# Fitting a minibinder to the loops of a DM13 domain

This site on a DM13 domain-containing protein from Alphaproteobacteria poses a mixed chemical problem. A binder must cover tyrosine, proline and aliphatic side chains while accommodating an arginine, asparagines and exposed loop backbone, polar groups that are costly to bury without a partner. All structures and outcomes here are computed, not measured.

Target sequence: MAKKLSAALVTTAAIFLASSLTTANAGPITGNNGHKASGTARLSGSSVKLGSDFRFDGGPDVYVAVRKKGQKVKLISKLKTNSGAQSYKLPTGSKKKDVDQILLWCKRYNVPLGSASPN

Starting binder, 73 residues: SEIEEFLREMRRDLRGFPAMLAIVEEFVRSLGEPERERFARDLAFHRAQFRELAEEGEEPVRRFVRRIKRALR

A model of the two together, with the target as the first chain:
Amino acid sequence: MAKKLSAALVTTAAIFLASSLTTANAGPITGNNGHKASGTARLSGSSVKLGSDFRFDGGPDVYVAVRKKGQKVKLISKLKTNSGAQSYKLPTGSKKKDVDQILLWCKRYNVPLGSASPN
Amino acid sequence: SEIEEFLREMRRDLRGFPAMLAIVEEFVRSLGEPERERFARDLAFHRAQFRELAEEGEEPVRRFVRRIKRALR
């Protein structure tokens, strides 16, 4: 029992961790501040991409944004839709390796409603 | 009014968190007419946020109140 559960959990965790480790500049989207958000966010070329698996329960005044380590959030544009594949341009001068978070950001109240750590 | 309905819903949602409810009620009652109008734009969002934050404690609730106050200016 314990060996089978440990092996299954380790295998499942290793699969997910290996998927994260082998998918450079991408990470799972999670909800923040009581919101539900799921799917994959990635940095590709000079773009921020939400995967076709993207789902979000919505909110007021929501923007796609990025944040560099130790810096304030930088807004890109209004979220186009609460689900499905979407693409946005990284701000000029931003490099993929420097992005700490991709965010679904409520501009009106200055709080995240969803986030991913692509690096 | 929409705000009175919001407060009724908060009394239901925060039944187990009377200290948090008091913070929310005191805040909403402190709003002048222009701020009440702007607060009413996002009542569903505020309700959901306060419901979630009440389980985290007083500090998160007060912090969100401060964020709302800034947005209402």
């Amino acid at each position: 029992m314990a060996k089978k559960l440990s092996a299954a959990l380790v295998t499942t965790a290793a699969i997910f961790l290996a998927s994260s480790l082998t998918t450079a500049n991408a990470g799972p989207i999670t909800g923040n501040n009581g919101h539900k958000a799921s799917g994959t966010a990635r940095l590709s070329g000079s773009s921020v991409k939400l995967g076709s698996d993207f789902r979000f329960d919505g909110g007021p005044d929501v923007y796609v944004a990025v944040r560099k380590k130790g810096q304030k959030v930088k807004l890109i544009s209004k979220l186009k839709t609460n689900s499905g594949a979407q693409s946005y341009k990284l701000p000029t001068g931003s490099k993929k390796k420097d992005v700490d978070q991709i965010l679904l950001w409520c501009k009106r109240y200055n709080v995240p409603l969803g986030s991913a750590s692509p690096n | 009014s929409e705000i009175e309905e919001f407060l009724r819903e908060m009394r239901r949602d925060l039944r187990g968190f009377p200290a948090m409810l008091a913070i929310v009620e005191e805040f909403v009652r402190s709003l002048g007419e222009p701020e009440r109008e702007r607060f009413a734009r996002d009542l569903a969002f505020h309700r959901a946020q306060f419901r979630e934050l009440a389980e985290e404690g007083e500090e998160p609730v007060r912090r969100f109140v401060r964020r709302i106050k800034r947005a209402l200016r």

Initially, the binder's Asp42, Phe45, His46, Ile68 and Ala71 surround target Tyr109. Binder Glu52 lies against target Gly34, and binder Arg67 reaches the target strand at Asn110 and Val111. Each step edits the parent, meaning the best binder so far.

## Step 1: glutamine 49 to valine, phenylalanine 64 to tyrosine

This pair is predicted to be strongly favorable for binding. Both helical positions previously only grazed the target. Now Val49 rests against target Asn33 and Tyr64 against target Val111, although binder Arg41 and Ala71 stop packing against target Arg108. Closer packing at the edited positions may explain the gain, and both edits carry forward.

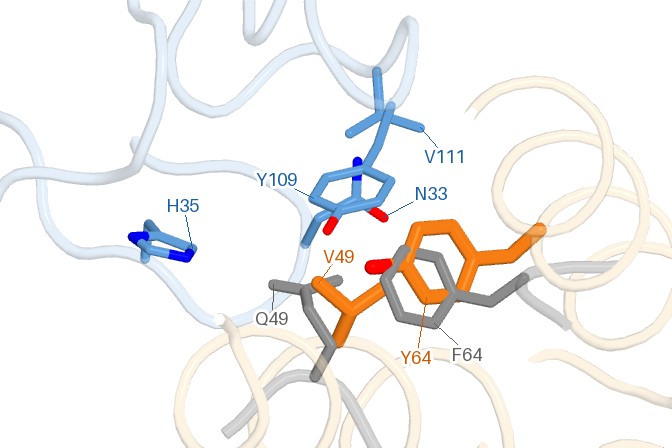
Glutamine 49 to valine and phenylalanine 64 to tyrosine, old side chains gray and new orange, with target Asn33, His35, Tyr109 and Val111 in blue. Dashes in these pictures mark polar contacts in a single prediction; the description keeps to bonds found in a majority of the models.

## Step 2: histidine 46 to glutamine, isoleucine 68 to alanine

These edits leave a much weaker predicted binder. Gln46 keeps histidine's hydrogen bond to target Tyr109 but loses its packing, while Ala68, like the isoleucine, only brushes that tyrosine. The histidine ring may matter, though shrinking residue 68 could also contribute.

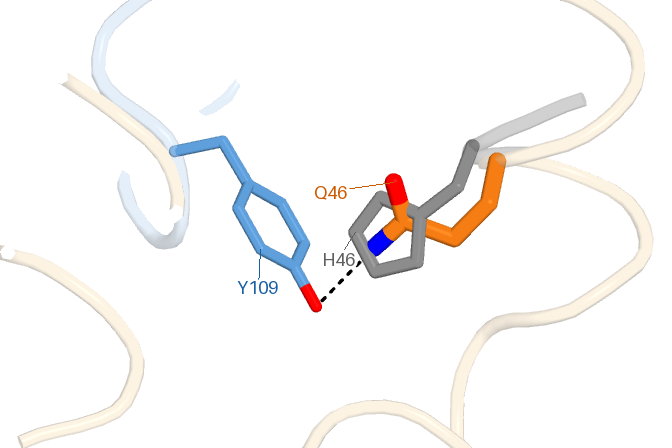
Histidine 46 to glutamine, beside target Tyr109.

## Step 3: phenylalanine 45 to tyrosine, glutamate 52 to glutamine

The modelled interaction with the target suffers badly, and the variant cannot be placed reliably. In the parent, helical Phe45 nestles among target His35, Pro60, Cys106, Tyr109 and Leu113, where an added hydroxyl may not fit. Gln52's share is unresolved.

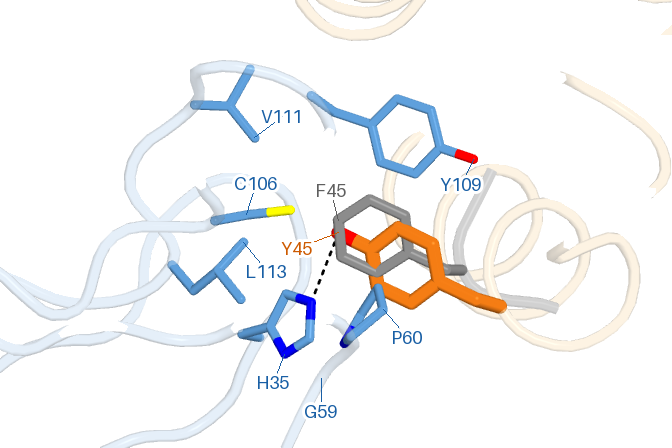
Phenylalanine 45 to tyrosine, among target His35, Pro60, Tyr109 and Leu113.

## Step 4: glutamate 52 to histidine, isoleucine 68 to glutamate

Against the parent, this pair likely loses heavily on predicted binding. No dependable pose emerges. The edits remove Glu52, which hydrogen-bonds to target Gly34's backbone, and put a charge near target Tyr109; either could be costly.

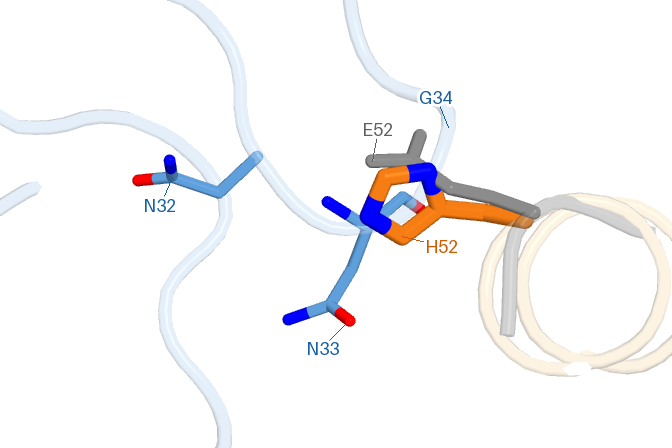
Glutamate 52 to histidine, overlaid on the parent's pose near target Asn33 and Gly34.

## Step 5: aspartate 42 to glutamate, glutamate 52 to tyrosine

Under these edits, computed affinity moves downward. In a binder loop, Glu42 preserves aspartate's salt bridge to target Arg108 and hydrogen bond to Tyr109. Tyr52 still lies against target Asn33 and Gly34 but loses the backbone hydrogen bond. These modest changes do not clearly explain the decline.

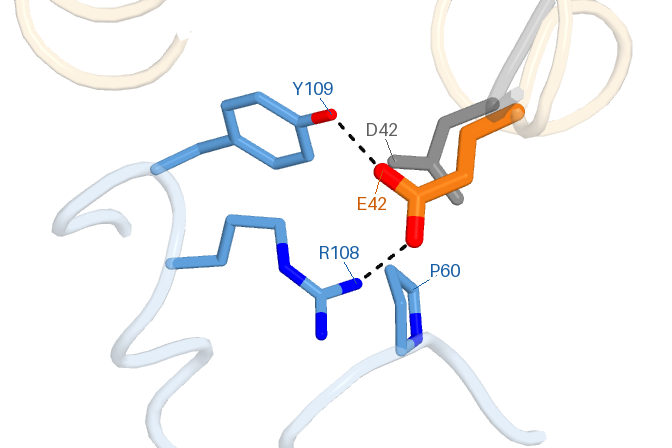
Aspartate 42 to glutamate, with target Pro60, Arg108 and Tyr109.

## Step 6: histidine 46 to tyrosine

This single edit is predicted to be strongly unfavorable for binding, leaving no trustworthy pose. From its helix, His46 both packs against and hydrogen-bonds to target Tyr109; the longer phenol probably cannot reproduce that geometry.

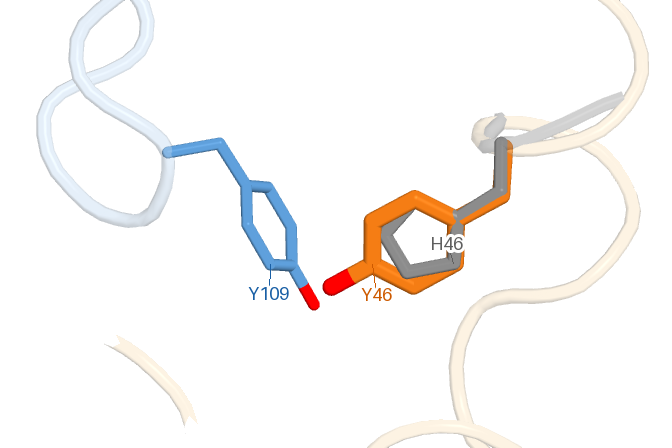
Histidine 46 to tyrosine, overlaid on the parent's pose beside target Tyr109.

## Step 7: aspartate 42 to proline, valine 49 to isoleucine

The pair leaves a far weaker predicted binder, with uncertain placement. Proline removes the carboxylate that pairs with target Arg108 and constrains the loop, while isoleucine adds bulk near target Asn33. The lost charge is a plausible but unproven cause.

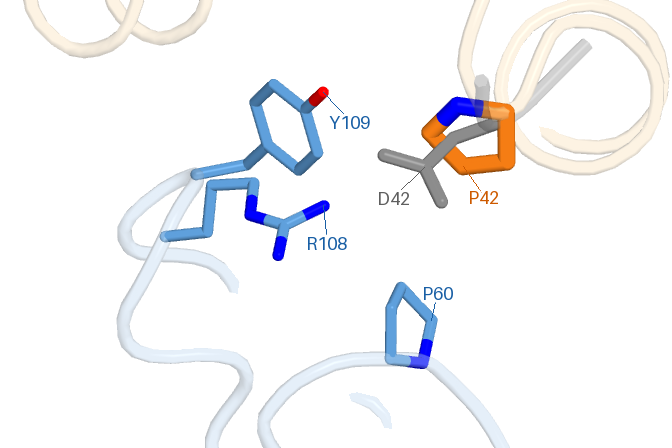
Aspartate 42 to proline, with target Pro60, Arg108 and Tyr109.

## Step 8: arginine 67 to leucine, alanine 71 to valine

The computed interaction suffers greatly, and no convincing complex results. Leucine's side chain cannot replace Arg67's hydrogen bond to target Asn110's backbone. One helical turn along, branched Val71 may crowd target Tyr109.

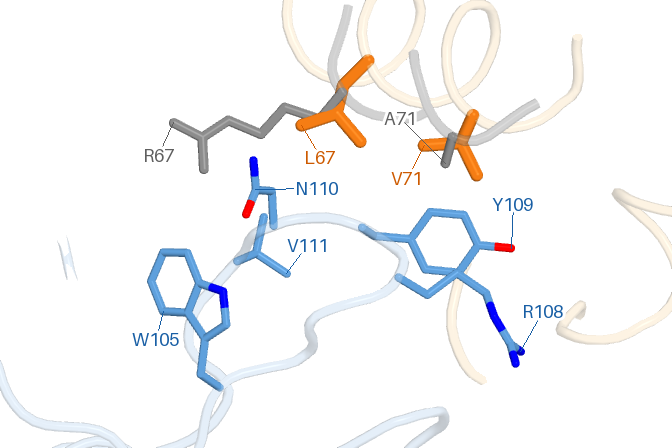
Arginine 67 to leucine and alanine 71 to valine, near target Tyr109, Asn110 and Val111.

## Step 9: phenylalanine 45 to leucine, arginine 67 to tyrosine

This variant is expected to lose to the parent on binding by a wide margin. Its pose is unreliable, but leucine may underfill Phe45's pocket, and a rigid tyrosine may miss the target backbone that Arg67 reaches.

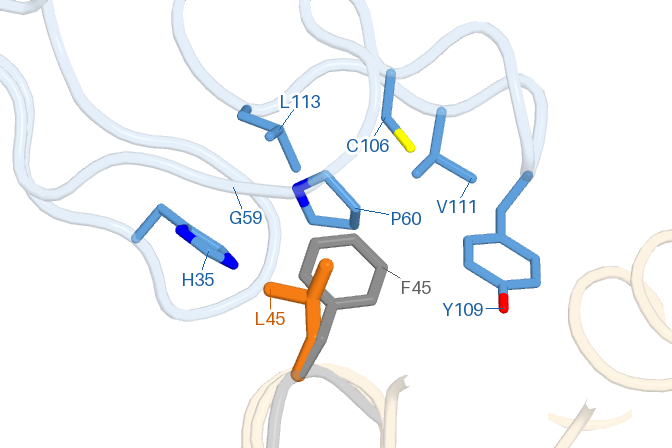
Phenylalanine 45 to leucine, overlaid on the parent's pose among target His35, Pro60 and Tyr109.

## Step 10: leucine 53 to alanine, alanine 71 to leucine

With these edits, predicted affinity moves sharply downward. Ala53 gives up a glancing contact with target Asn33, while Leu71 still meets target Tyr109. Binder Ala48 and Glu52 gain contacts with the target's Asn33–Gly34 loop, but binder Tyr64 comes off target Val111, suggesting a shifted fit.

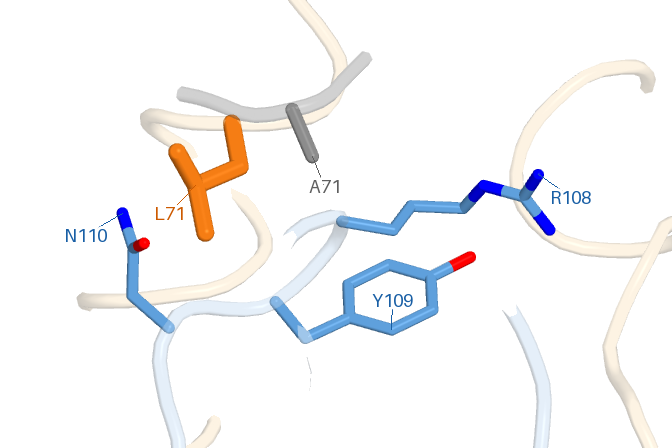
Alanine 71 to leucine, with target Arg108, Tyr109 and Asn110.

## Step 11: arginine 67 to asparagine, isoleucine 68 to valine

Together these edits are computed to be favorable for binding. Asn67 gives up arginine's packing against target Asn110 and Val111 but hydrogen-bonds to the backbone of both Tyr109 and Asn110. Val68 settles against target Tyr109, which isoleucine only skimmed. Shorter side chains may let this helix sit closer, and both carry forward.

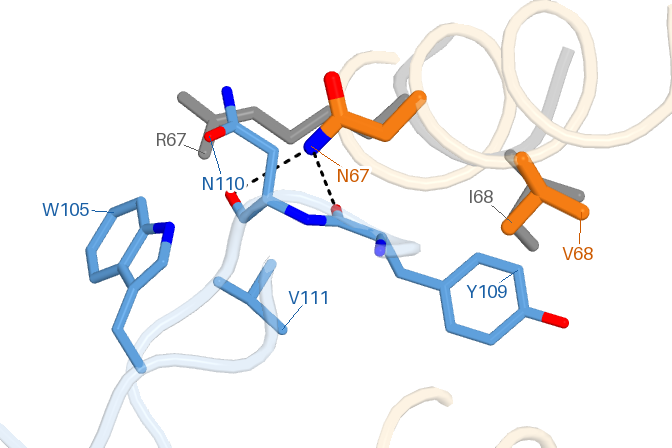
Arginine 67 to asparagine and isoleucine 68 to valine, near target Tyr109, Asn110 and Val111.

## Step 12: phenylalanine 45 to leucine, alanine 71 to leucine

The predicted interaction suffers severely. Leu45 retains target Pro60, Tyr109 and Leu113 but misses His35 and Cys106, consistent with an underfilled pocket. Leu71 keeps target Tyr109 but loses the Arg108 contact that alanine has in this parent. Binder Glu52 also stops packing against target Gly34.

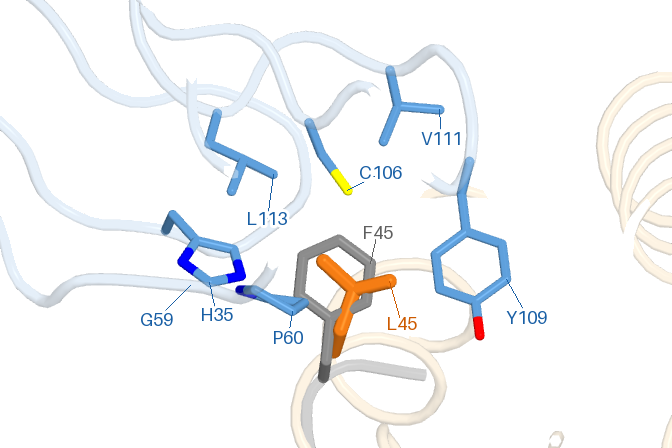
Phenylalanine 45 to leucine, among target His35, Pro60, Cys106, Tyr109 and Leu113.

## Step 13: glutamate 52 to alanine

Against the parent, alanine likely wins on predicted binding. It stays against target Asn33 while giving up glutamate's packing and backbone hydrogen bond at Gly34. Contacts alone do not explain the gain; perhaps that bond never repays the cost of desolvating a flexible, charged side chain, and alanine also suits the helix. Ala52 carries forward.

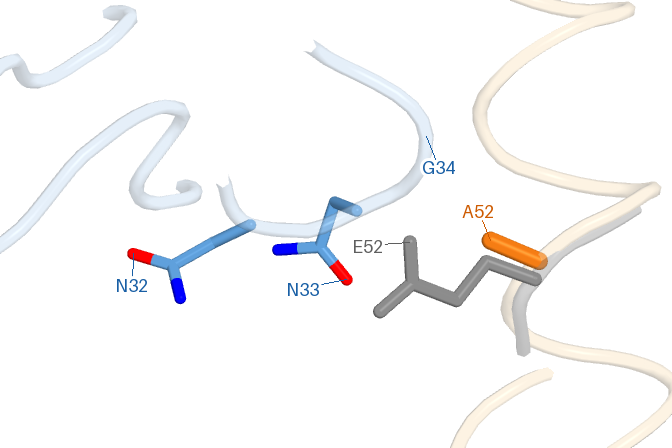
Glutamate 52 to alanine, beside target Asn32, Asn33 and Gly34.

## Step 14: alanine 48 to serine, valine 49 to alanine

Under this pair, modelled affinity drops steeply. Residue 48 remains marginal and Ala49 still meets target Asn33. Elsewhere, binder Asn67 gains target Val111, but binder Asp42 and Ala52 lose packing against target Pro60 and Asn33 respectively, and His46 loses its hydrogen bond. The helix may have shifted.

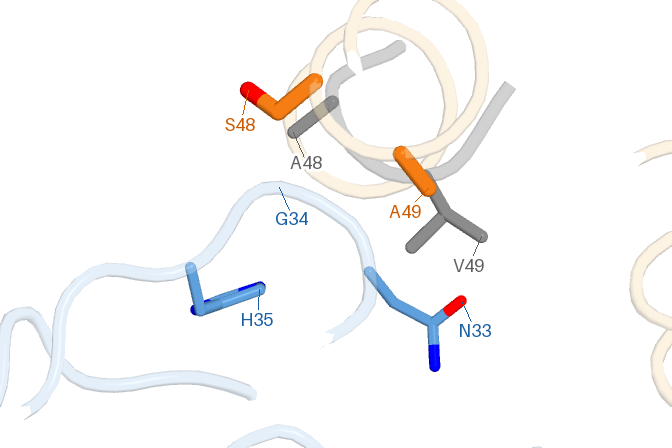
Alanine 48 to serine and valine 49 to alanine, near target Asn33, Gly34 and His35.

## Step 15: leucine 53 to lysine, arginine 70 to glutamate

These edits are predicted to be roughly neutral for binding. Lys53 gains a hydrogen bond to target Asn33, while residue 70 has no lasting target contact either way. Binder Phe45 picks up target Val111, but His46 loses its bond to target Tyr109. The changes may cancel, and the parent stays.

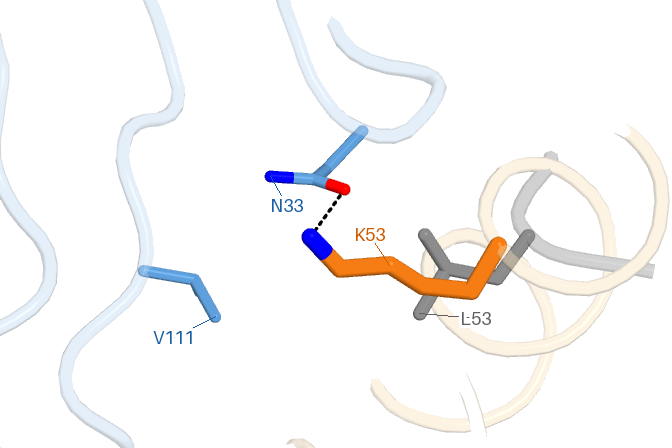
Leucine 53 to lysine, with target Asn33 and Val111.

## Step 16: phenylalanine 45 to glycine, asparagine 67 to histidine

This pair leaves a much weaker predicted binder, without a credible pose. Glycine would empty Phe45's pocket and may loosen the helix, while histidine may not match Asn67's bonds to the target backbone.

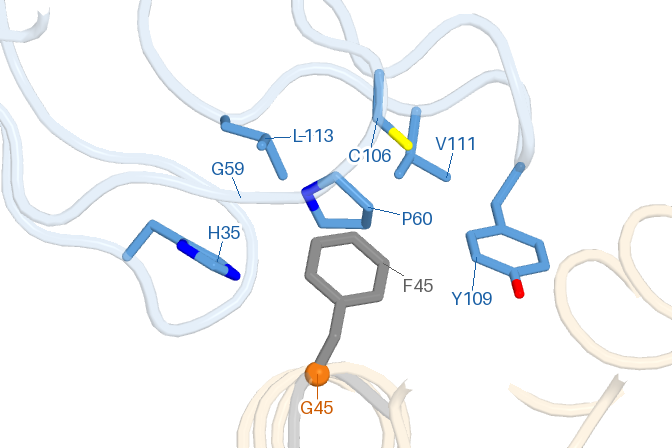
Phenylalanine 45 to glycine, overlaid on the parent's pose among target His35, Pro60 and Tyr109.

## Step 17: phenylalanine 45 to valine, histidine 46 to tyrosine

The modelled interaction suffers heavily, and placement is again uncertain. Both edits replace rings that lie against target Tyr109. Tyr46 alone is already damaging in step 6, so valine's cost cannot be separated.

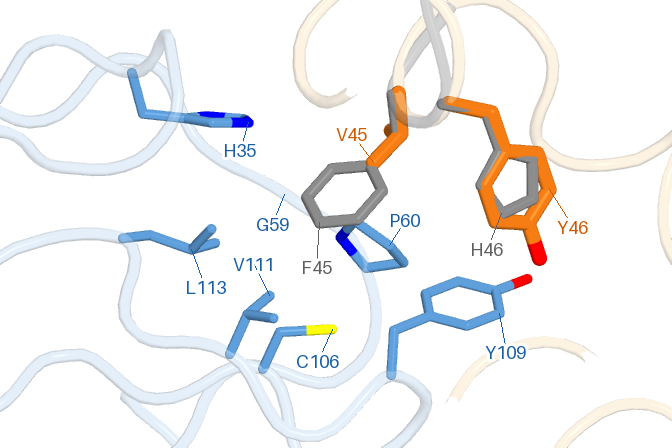
Phenylalanine 45 to valine and histidine 46 to tyrosine, overlaid on the parent's pose near target Pro60 and Tyr109.

## Step 18: valine 49 to glutamine, tyrosine 64 to glutamate

Against the parent, these edits likely lose badly on computed binding. Gln49 still meets target Asn33, but Glu64 merely grazes target Val111, where tyrosine covered both Val111 and Tyr109. Binder Phe45, Ala52 and Asn67 also shed contacts, so the ring may support the wider interface.

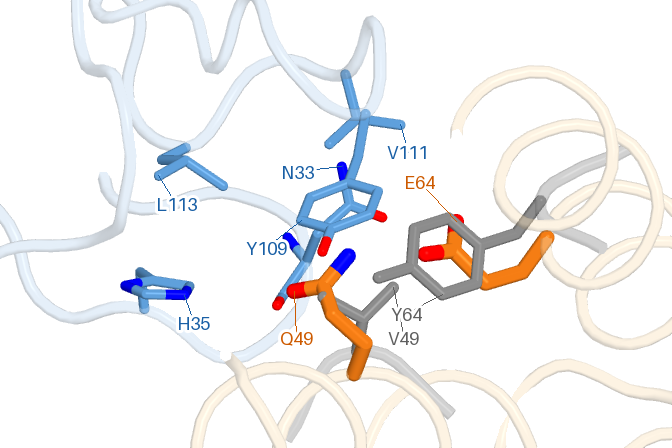
Valine 49 to glutamine and tyrosine 64 to glutamate, near target Asn33, Tyr109 and Val111.

## What this target wants

The best design comes from step 13 and carries Val49, Ala52, Tyr64, Asn67 and Val68. It is predicted to bind far better than the start, with a confidently modelled interface.

Final sequence: SEIEEFLREMRRDLRGFPAMLAIVEEFVRSLGEPERERFARDLAFHRAVFRALAEEGEEPVRRYVRNVKRALR

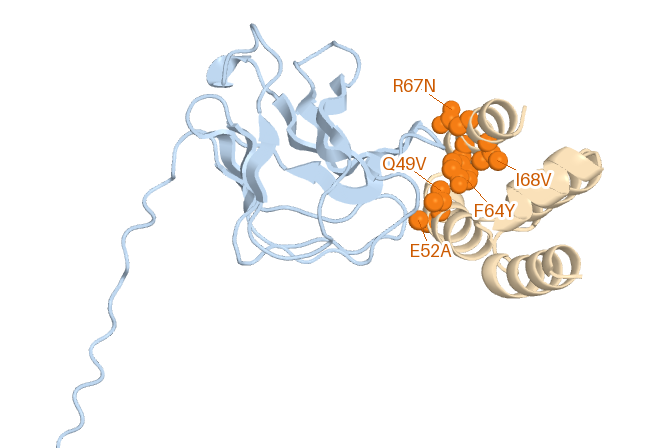
The final complex, target pale blue and binder pale orange, with side chains that differ from the start as orange spheres.

The predictions favor a binder that encloses target Tyr109. On the binder, Phe45 fills the neighboring pocket, His46 supplies a compact ring and a hydrogen bond, and Asp42 pairs with target Arg108. The adjacent helix contributes aromatic Tyr64, a short amide at 67 for the target backbone, and small nonpolar Val68 and Ala71. Facing target Asn33, compact Val49 and Ala52 are preferred.

The predictions disfavor tyrosine at binder position 46. Less certainly, because the edits come in pairs, they argue against replacing Phe45 or Asp42, enlarging Ala71, or putting a carboxylate at 64 or 68. Around target Asn33 and Gly34, they favor a compact fit over additional hydrogen bonds.